# Reading a nanobody interface on YlqD

A phenylalanine stands out from one helix of YlqD, a protein from Bacillaceae, with glutamines and an isoleucine close by. Together with a second helix and a strand bearing lysine and glutamate, it makes up the site addressed here by a 121-residue nanobody. Every structure and outcome below is a computed prediction, and none comes from an experiment.

Target sequence: MKIIKKIAVKQVLTEESKRVISHKLQFEGSQLRKECEQLLFEMKKAERSTKGKFNALRTSFLKEIERREAKLKSIEFQLEQLEIVPLGTEIKESEVEAILEIKEGDHWDKIAKEIIVENGIVKEIRRG

Starting nanobody: QVQLQESGGGLVQAGGSLRLSCAASGRTDSILAMGWFRQAPGTEREFVAAINRSTGITYYADSVKGRFTISIDKAKNTVYLQMNSLKPEDTAVYYCAALSLTGTLSLSFYWGQGTQVTVSS

Computed backbone of the complex, before any changes:
Amino acid sequence: MKIIKKIAVKQVLTEESKRVISHKLQFEGSQLRKECEQLLFEMKKAERSTKGKFNALRTSFLKEIERREAKLKSIEFQLEQLEIVPLGTEIKESEVEAILEIKEGDHWDKIAKEIIVENGIVKEIRRG
Amino acid sequence: QVQLQESGGGLVQAGGSLRLSCAASGRTDSILAMGWFRQAPGTEREFVAAINRSTGITYYADSVKGRFTISIDKAKNTVYLQMNSLKPEDTAVYYCAALSLTGTLSLSFYWGQGTQVTVSS
């Protein structure tokens, strides 16, 4: 008889996997900084073309800039927190659905529970 | 994935104390760190305190060091912020936050709805 079971996928945090995570955050940060620069440029351009009645439009631009600056501060915090997590820490990243075959006499507690991934390799399939 | 629910906000006199709680639910075993941010009207959201879930290492903003204490109950997936010697400038909406590992070596940052803390002079 075949059953479907959700299996946890855990990442081992290594120098390499931390570097991969950091690079993604740094790239997101660079994109946000570019967006802030573009918003500032567009705000100044609109300011020149609308005379002195610009307050509502300025507020809208500043709100969008503030949202992105808040995300940038969050990214800096995320990078700091990642750095202090000990190497070798296992953290659940996702779940997968596994098709498992069972029969009479099988040990229920020996069914696969989680998959441990280290540097892109399935390091271990843990059983109960 | 991660849902955060704050409680414990309210009105307090300067010099008083409050204890905030934040219960995490959902994919709580993916959480690397939990913490608190705050935002007063017309200001940016600012960091207050954080705790690393696996090590228990804590961080504090300079403005709250010695007055606030963060702690975690891992079994309940709940973080606490004990706020002592409160000042009017501590008045803000306090947001719980969680940093979680998500799909394909990515981090996600989750926010609670916020709880109002008002410190009267």

Residues are numbered sequentially along each chain, not by an antibody scheme. Substitutions are always in the nanobody, whose binding loops are CDR1, CDR2 and CDR3. Each mutant is built on and compared with the reference, the best design so far, which at first is the starting nanobody.

## 1. What happens when a CDR3 leucine becomes its isomer?

Leucine 105 to isoleucine is predicted to be strongly deleterious. In the reference, Leu105 lies against target Gln11, Ser17, Val20 and Ile21, while its backbone hydrogen-bonds to target Lys24 and Glu93. The mutant has no reliable placement on the target. Isoleucine is similarly hydrophobic but branches closer to the backbone, so shape probably matters here.

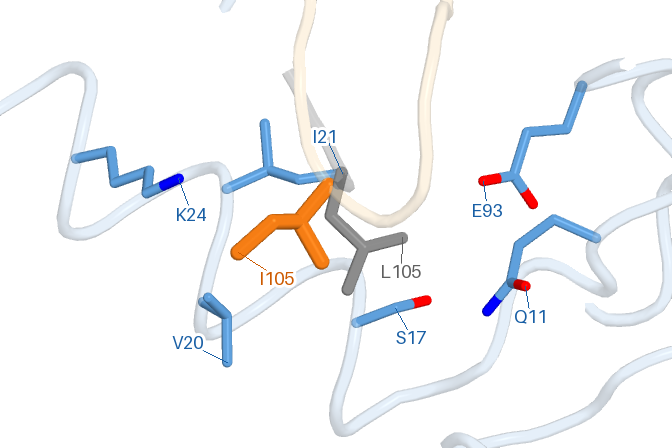
Leucine 105 to isoleucine, with the old side chain gray, the new one orange, and target residues including Val20, Ile21 and Lys24 blue. Throughout, dashed lines are the polar contacts of just the one model drawn; the discussion ignores those that don't recur across predictions.

## 2. How does exchanging leucines in CDR1 and CDR3 play out?

Aspartate 29 to leucine, leucine 32 to methionine and leucine 101 to glutamine are together computed to be highly unfavorable. In the reference, Asp29 touches target Lys92, Leu32 meets target Val85 and Ile91, and Leu101 covers target Gln11, Ile91 and Glu93. No dependable complex emerges. Altering both leucines around Ile91 may undo a hydrophobic cluster, though no single substitution can be blamed.

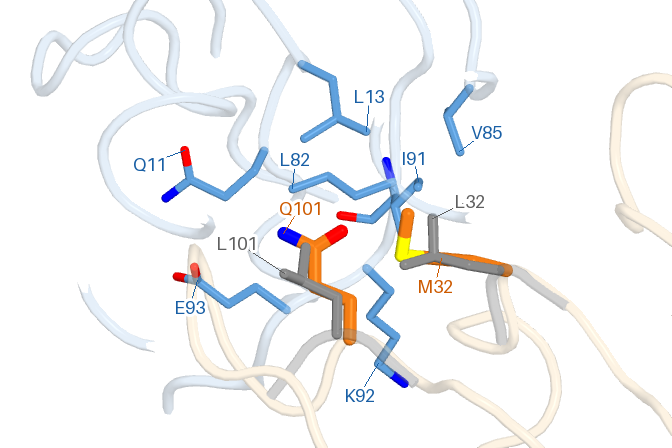
Leucine 101 to glutamine and leucine 32 to methionine, overlaid on the reference pose near target Gln11, Val85 and Ile91.

## 3. What about more bulk in CDR1 and less in CDR3?

A strongly deleterious effect is predicted for aspartate 29 to tyrosine, alanine 33 to leucine and leucine 107 to threonine. The reference sets Ala33 against target Gln81 and Leu107 against target Ile21 and Gln78. The mutant's position is uncertain. Larger residues at 29 and 33 might crowd the interface, and threonine offers Ile21 less nonpolar surface.

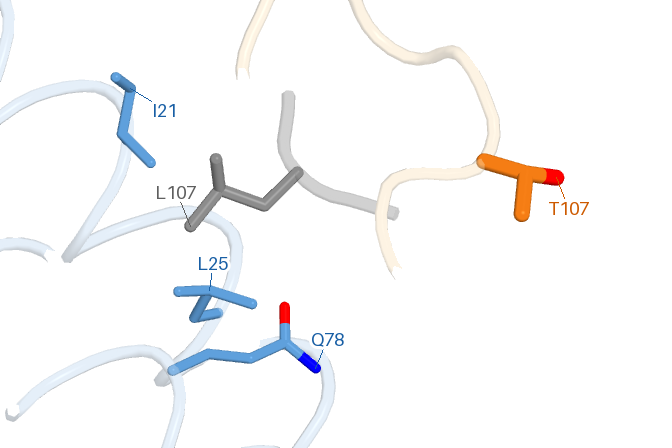
Leucine 107 to threonine, overlaid on the reference pose near target Ile21, Leu25 and Gln78.

## 4. How does a polar residue fare at position 32?

Leucine 32 to glutamine, in CDR1, is computed to be very unfavorable. Leucine's contacts with target Val85 and Ile91 give way to a model with no trustworthy arrangement. Neither of those side chains can hydrogen-bond with an amide, which plausibly makes glutamine a poor match.

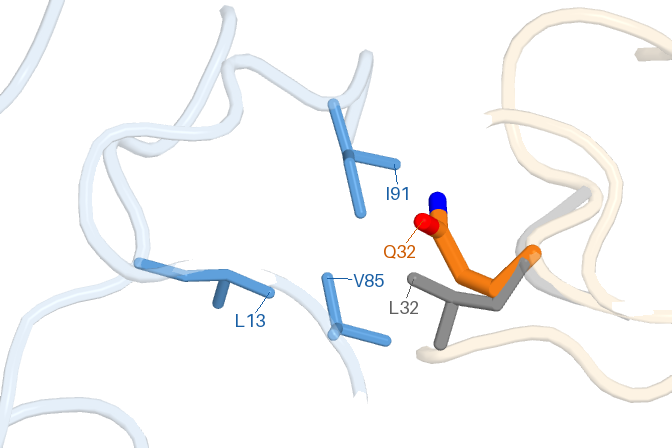
Leucine 32 to glutamine, overlaid on the reference pose near target Leu13, Val85 and Ile91.

## 5. What do a tyrosine and a pair of arginines do?

Isoleucine 57 to tyrosine, leucine 101 to arginine and glycine 103 to arginine are jointly predicted to be severely deleterious. In the reference, Ile57 of CDR2 rests on target Ile84, and Gly103 only grazes target Glu93. Although arginine could pair with that glutamate, no convincing complex forms. Placing a charge where Leu101 meets target Ile91 is one possible cause.

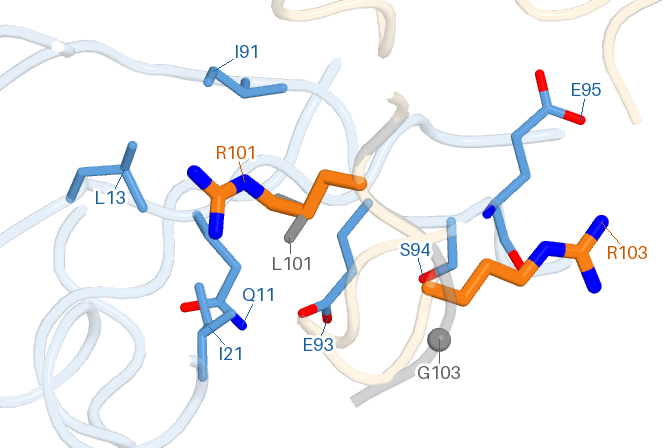
Leucine 101 to arginine and glycine 103 to arginine, overlaid on the reference pose near target Ile91, Glu93 and Glu95.

## 6. How do new charges and a proline affect the helix contacts?

Asparagine 52 to aspartate, leucine 99 to arginine and phenylalanine 109 to proline are computed to be strongly unfavorable as a set. All the original residues face one target helix: Asn52 at Ile84, Leu99 at Gln78 and Gln81, and Phe109 at Ser74, Phe77 and Gln78. The mutant cannot be placed reliably. Charges are costly to bury and proline constrains the backbone, so any of these may contribute.

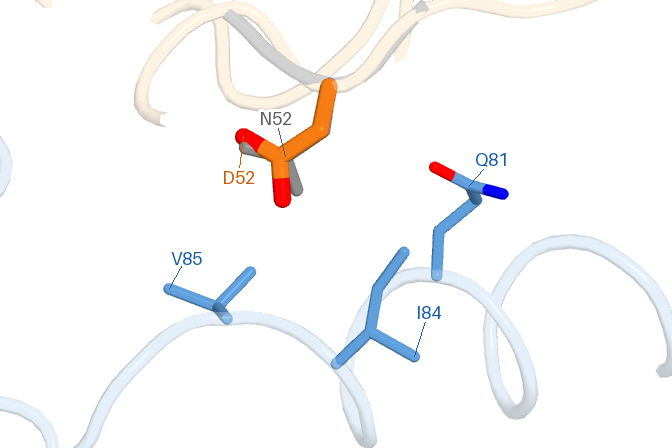
Asparagine 52 to aspartate, overlaid on the reference pose near target Gln81, Ile84 and Val85.

## 7. What follows from a longer acid and two glutamines?

The combination of aspartate 29 to glutamate, leucine 101 to glutamine and leucine 107 to glutamine is predicted to be strongly deleterious. Its docking is unresolved. Position 29 keeps its charge, but the leucines that covered target Ile91 and Ile21 both turn polar, which seems the likelier cost.

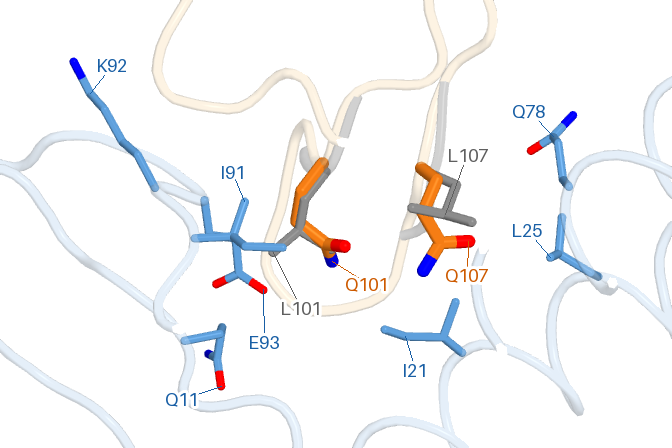
Leucines 101 and 107 to glutamine, overlaid on the reference pose near target Ile21, Gln78 and Ile91.

## 8. What does added hydrophobic bulk do in CDR2 and CDR3?

Asparagine 52 to tyrosine, glycine 103 to isoleucine and leucine 107 to isoleucine prove highly unfavorable in the computation. The originals meet target Ile84, Glu93 and Ile21 respectively, and the mutant finds no credible fit. A larger ring or branching near the backbone could interfere, but the effects cannot be separated.

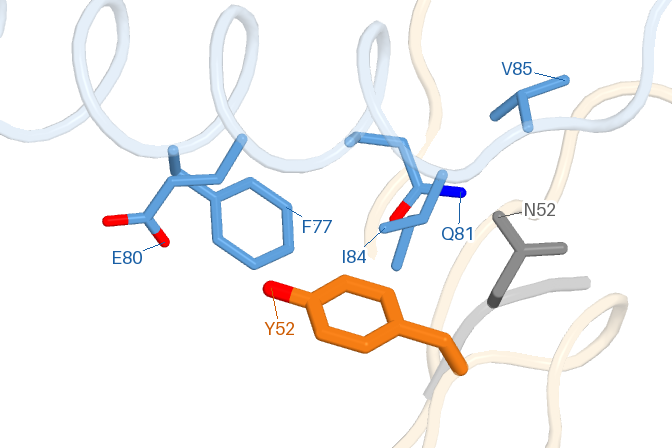
Asparagine 52 to tyrosine, with target Phe77, Gln81 and Ile84.

## 9. How does tryptophan fare at position 32?

Leucine 32 to tryptophan is predicted to be deleterious. The ring keeps the contacts with target Val85 and Ile91 and also reaches target Leu13 and Leu82. Wider contact does not explain the decline, though the ring may fit the space less comfortably than leucine.

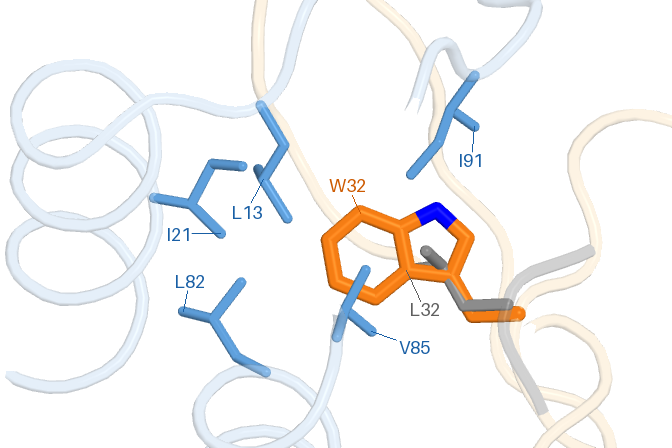
Leucine 32 to tryptophan, with target Leu13, Leu82, Val85 and Ile91.

## 10. What does histidine do in place of a CDR3 glycine?

Glycine 103 to histidine is predicted to be beneficial, and this mutant becomes the reference. Histidine lies against target Glu93, which glycine only brushed, and the nanobody shifts. Ala33 and Leu99 gain target Phe77, and Leu32 trades target Ile91 for Gln81, while Asp29 and Ser30 lose their contacts with target Lys92. The benefit may come from the polar ring beside the glutamate, from the new seating, or from both.

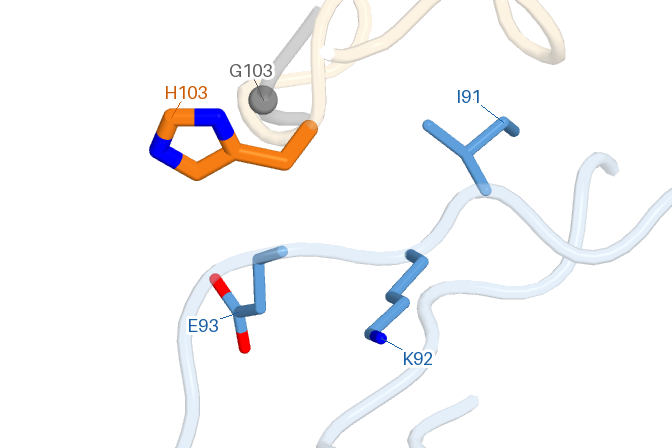
Glycine 103 to histidine, with the previous nanobody overlaid on the new pose near target Ile91, Lys92 and Glu93.

## 11. What about two CDR2 substitutions and a new glycine?

Arginine 53 to tryptophan, threonine 55 to lysine and threonine 104 to glycine are computed to be favorable together, and all are carried forward. Position 53 has no lasting target contact before or after. Lys55 rests on target Ile84, which threonine scarcely reached.

Thr104 has no persistent contact in the previous reference, whereas the Gly104 backbone hydrogen-bonds to target Lys24 and Glu93. His103 adds a backbone bond to Glu93, and Asp29 regains target Lys92, though a few packing contacts elsewhere lapse. Glycine's flexibility may let the loop settle, but it is not tested alone.

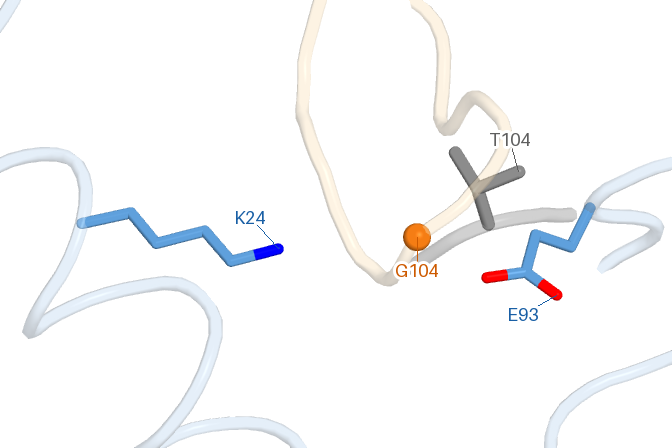
Threonine 104 to glycine, with target Lys24 and Glu93.

## 12. What happens with larger residues at 33, 104 and 107?

Alanine 33 to glutamate, glycine 104 to glutamine and leucine 107 to phenylalanine are predicted to be markedly deleterious, with a large drop from the reference. No reliable complex remains. Glutamate puts a charge where alanine meets target Phe77 and Gln81, glutamine may disturb the backbone bonds at 104, and phenylalanine may crowd target Ile21.

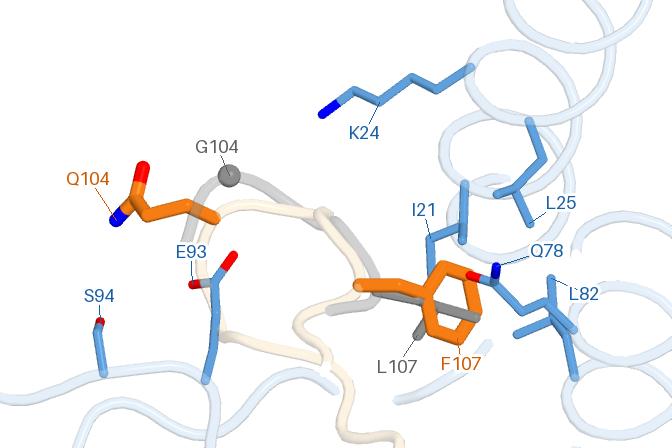
Leucine 107 to phenylalanine and glycine 104 to glutamine, overlaid on the reference pose near target Ile21, Lys24 and Glu93.

## 13. How do substitutions along the target strand play out?

The computed effect of arginine 27 to lysine, aspartate 29 to serine and leucine 101 to proline is strongly unfavorable. Lys27 touches target Lys92 in place of arginine's hydrogen bond to the target Glu93 backbone, and Ser29 loses hold of Lys92. Pro101 keeps target Ile91 but gives up Gln11 and Glu93. Gly104 and Leu105 also lose their backbone bonds to Glu93, suggesting that proline may reshape CDR3.

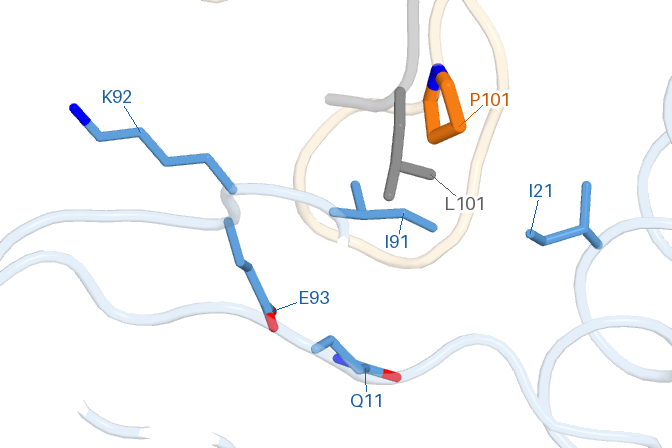
Leucine 101 to proline, with target Gln11, Ile91 and Glu93.

## 14. What does isoleucine do at position 54?

Serine 54 to isoleucine is predicted to be neutral, so the reference is unchanged. This CDR2 residue goes from skimming target Ile84 to packing against Ile84 and Val85, and Leu32 and Leu99 gain target Gln81 and Phe77 respectively. However, Asp29 loses target Lys92, and Leu101 and His103 lose contacts with target Glu93. The gains and losses appear to cancel.

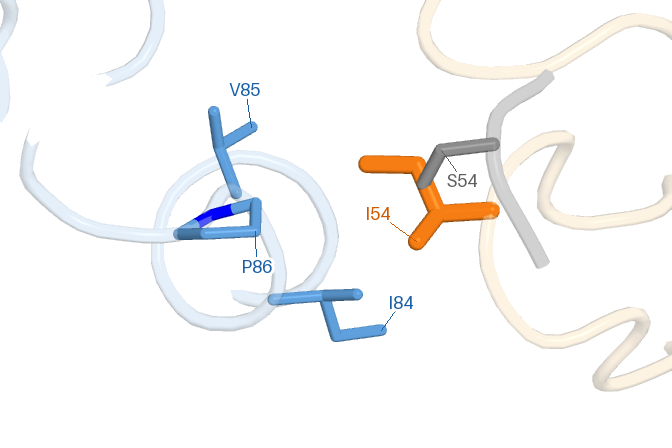
Serine 54 to isoleucine, with target Ile84, Val85 and Pro86.

## 15. What about two aromatics and a serine?

Arginine 27 to tryptophan, serine 106 to tyrosine and leucine 107 to serine are collectively predicted to be very deleterious. In the reference, these positions bond to the target Glu93 backbone, bond to target Lys24 and cover target Ile21, respectively. The mutant's placement is unreliable. Serine would leave Ile21 poorly covered, though the aromatics may share the blame.

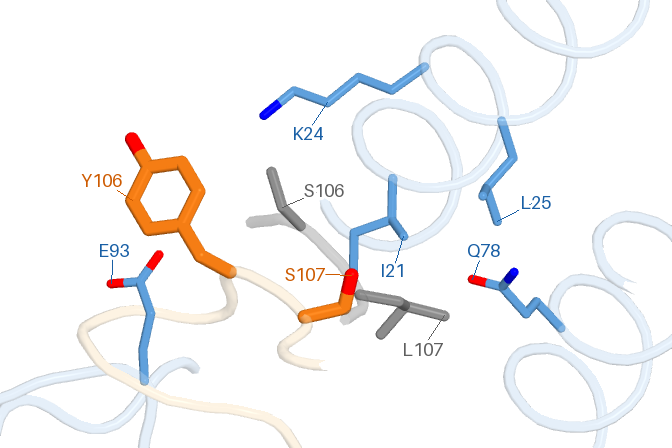
Leucine 107 to serine and serine 106 to tyrosine, overlaid on the reference pose near target Ile21, Lys24 and Glu93.

## 16. How do an isoleucine and two acids fare?

Leucine 32 to isoleucine, asparagine 52 to glutamate and glycine 104 to aspartate are computed to be severely unfavorable, leaving no well-defined complex. In the reference, Leu32 touches target Val85, and Asn52 hydrogen-bonds to target Gln81 while resting on Ile84. Glutamate lacks asparagine's amide donor, and aspartate at 104 could be repelled by target Glu93. Neither explanation is isolated here.

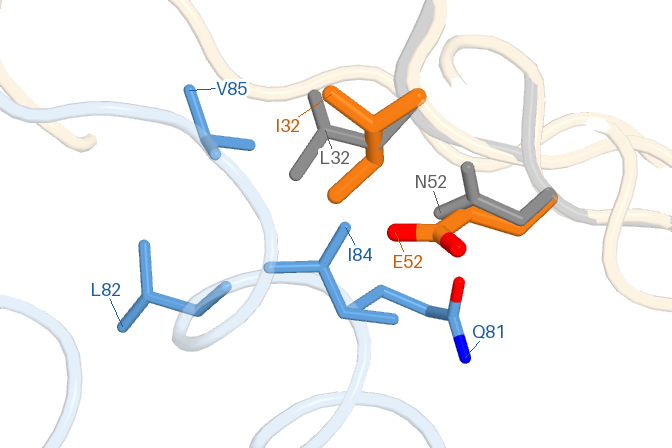
Asparagine 52 to glutamate and leucine 32 to isoleucine, overlaid on the reference pose near target Gln81, Ile84 and Val85.

## 17. What comes of one substitution in each loop?

Arginine 27 to serine, glycine 56 to leucine and serine 100 to alanine are predicted to be beneficial, and the mutant takes over as the reference. Ser27 touches and hydrogen-bonds to target Lys92, replacing arginine's bond to the target Glu93 backbone. Ser30 also regains its bond to the Lys92 backbone. Removing a positive charge near that lysine may help. Positions 56 and 100 make no sustained target contact in either form, but indirect effects remain possible.

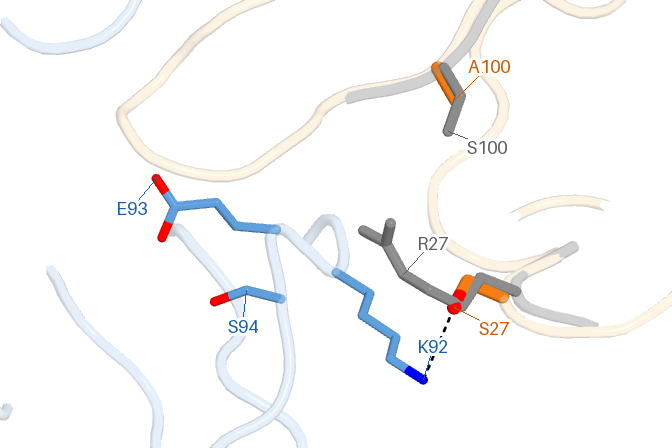
Arginine 27 to serine and serine 100 to alanine, with target Lys92, Glu93 and Ser94.

## 18. How does phenylalanine fare at position 32?

Leucine 32 to phenylalanine is computed to be strongly unfavorable. The ring retains target Val85 and Ile91 and adds Gln81, while Phe37 and Tyr59 gain target Phe77 and Ile84 respectively. Meanwhile, Ser27 loses target Lys92, and Asp29 moves its salt bridge from target Lys10 to Lys92. CDR1 may be displaced, although these contacts do not fully explain so large a drop.

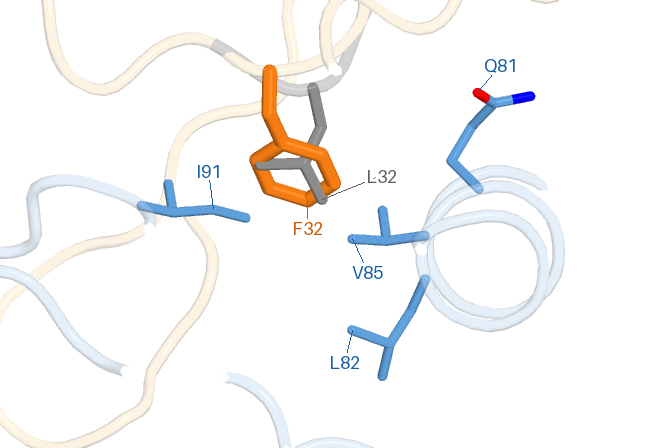
Leucine 32 to phenylalanine, with target Gln81, Leu82, Val85 and Ile91.

## Which design comes out on top?

Mutant 17 is the best overall, predicted to be far more favorable than the start, with a confidently modelled interface. It carries Ser27, Trp53, Lys55, Leu56, Ala100, His103 and Gly104.

Final nanobody: QVQLQESGGGLVQAGGSLRLSCAASGSTDSILAMGWFRQAPGTEREFVAAINWSKLITYYADSVKGRFTISIDKAKNTVYLQMNSLKPEDTAVYYCAALALTHGLSLSFYWGQGTQVTVSS

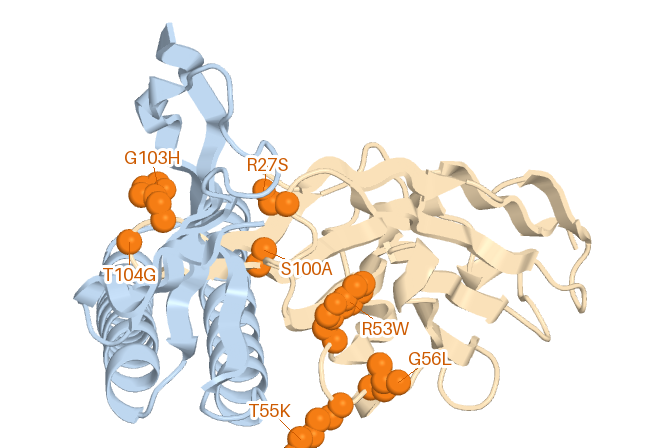
The final complex, with the target pale blue, the nanobody pale orange and side chains that differ from the start as orange spheres.

## What does YlqD want from a binder?

The predictions favor closely fitted leucines on the target's hydrophobic patches: Leu105 against Val20 and Ile21, and Leu32 against Val85 and Ile91. Single substitutions support both, since even isoleucine is unfavorable at 105, and glutamine, tryptophan and phenylalanine all are at 32. Leu101 on target Ile91 and Leu107 on target Ile21 also look worth keeping, though they are only changed in combinations.

Around target Lys24 and Glu93, the models favor backbone hydrogen bonds from CDR3, with histidine at 103 and, less certainly, glycine at 104. Target Lys92 suits the small polar residues Ser27, Asp29 and Ser30, with the aspartate also pairing with target Lys10. Along the helix from target Phe77 to Ile84, the best design uses a small Ala33, hydrophobic Ile57, Leu99 and Phe109, and hydrogen bonds from Asn52 and Tyr59.

The predictions argue against polar or aromatic replacements for the fitted leucines, and against combinations that put proline in CDR3 or new charges into packed positions. Extra contact alone is not enough, especially when it comes at the expense of the bonds to target Lys92 and Glu93.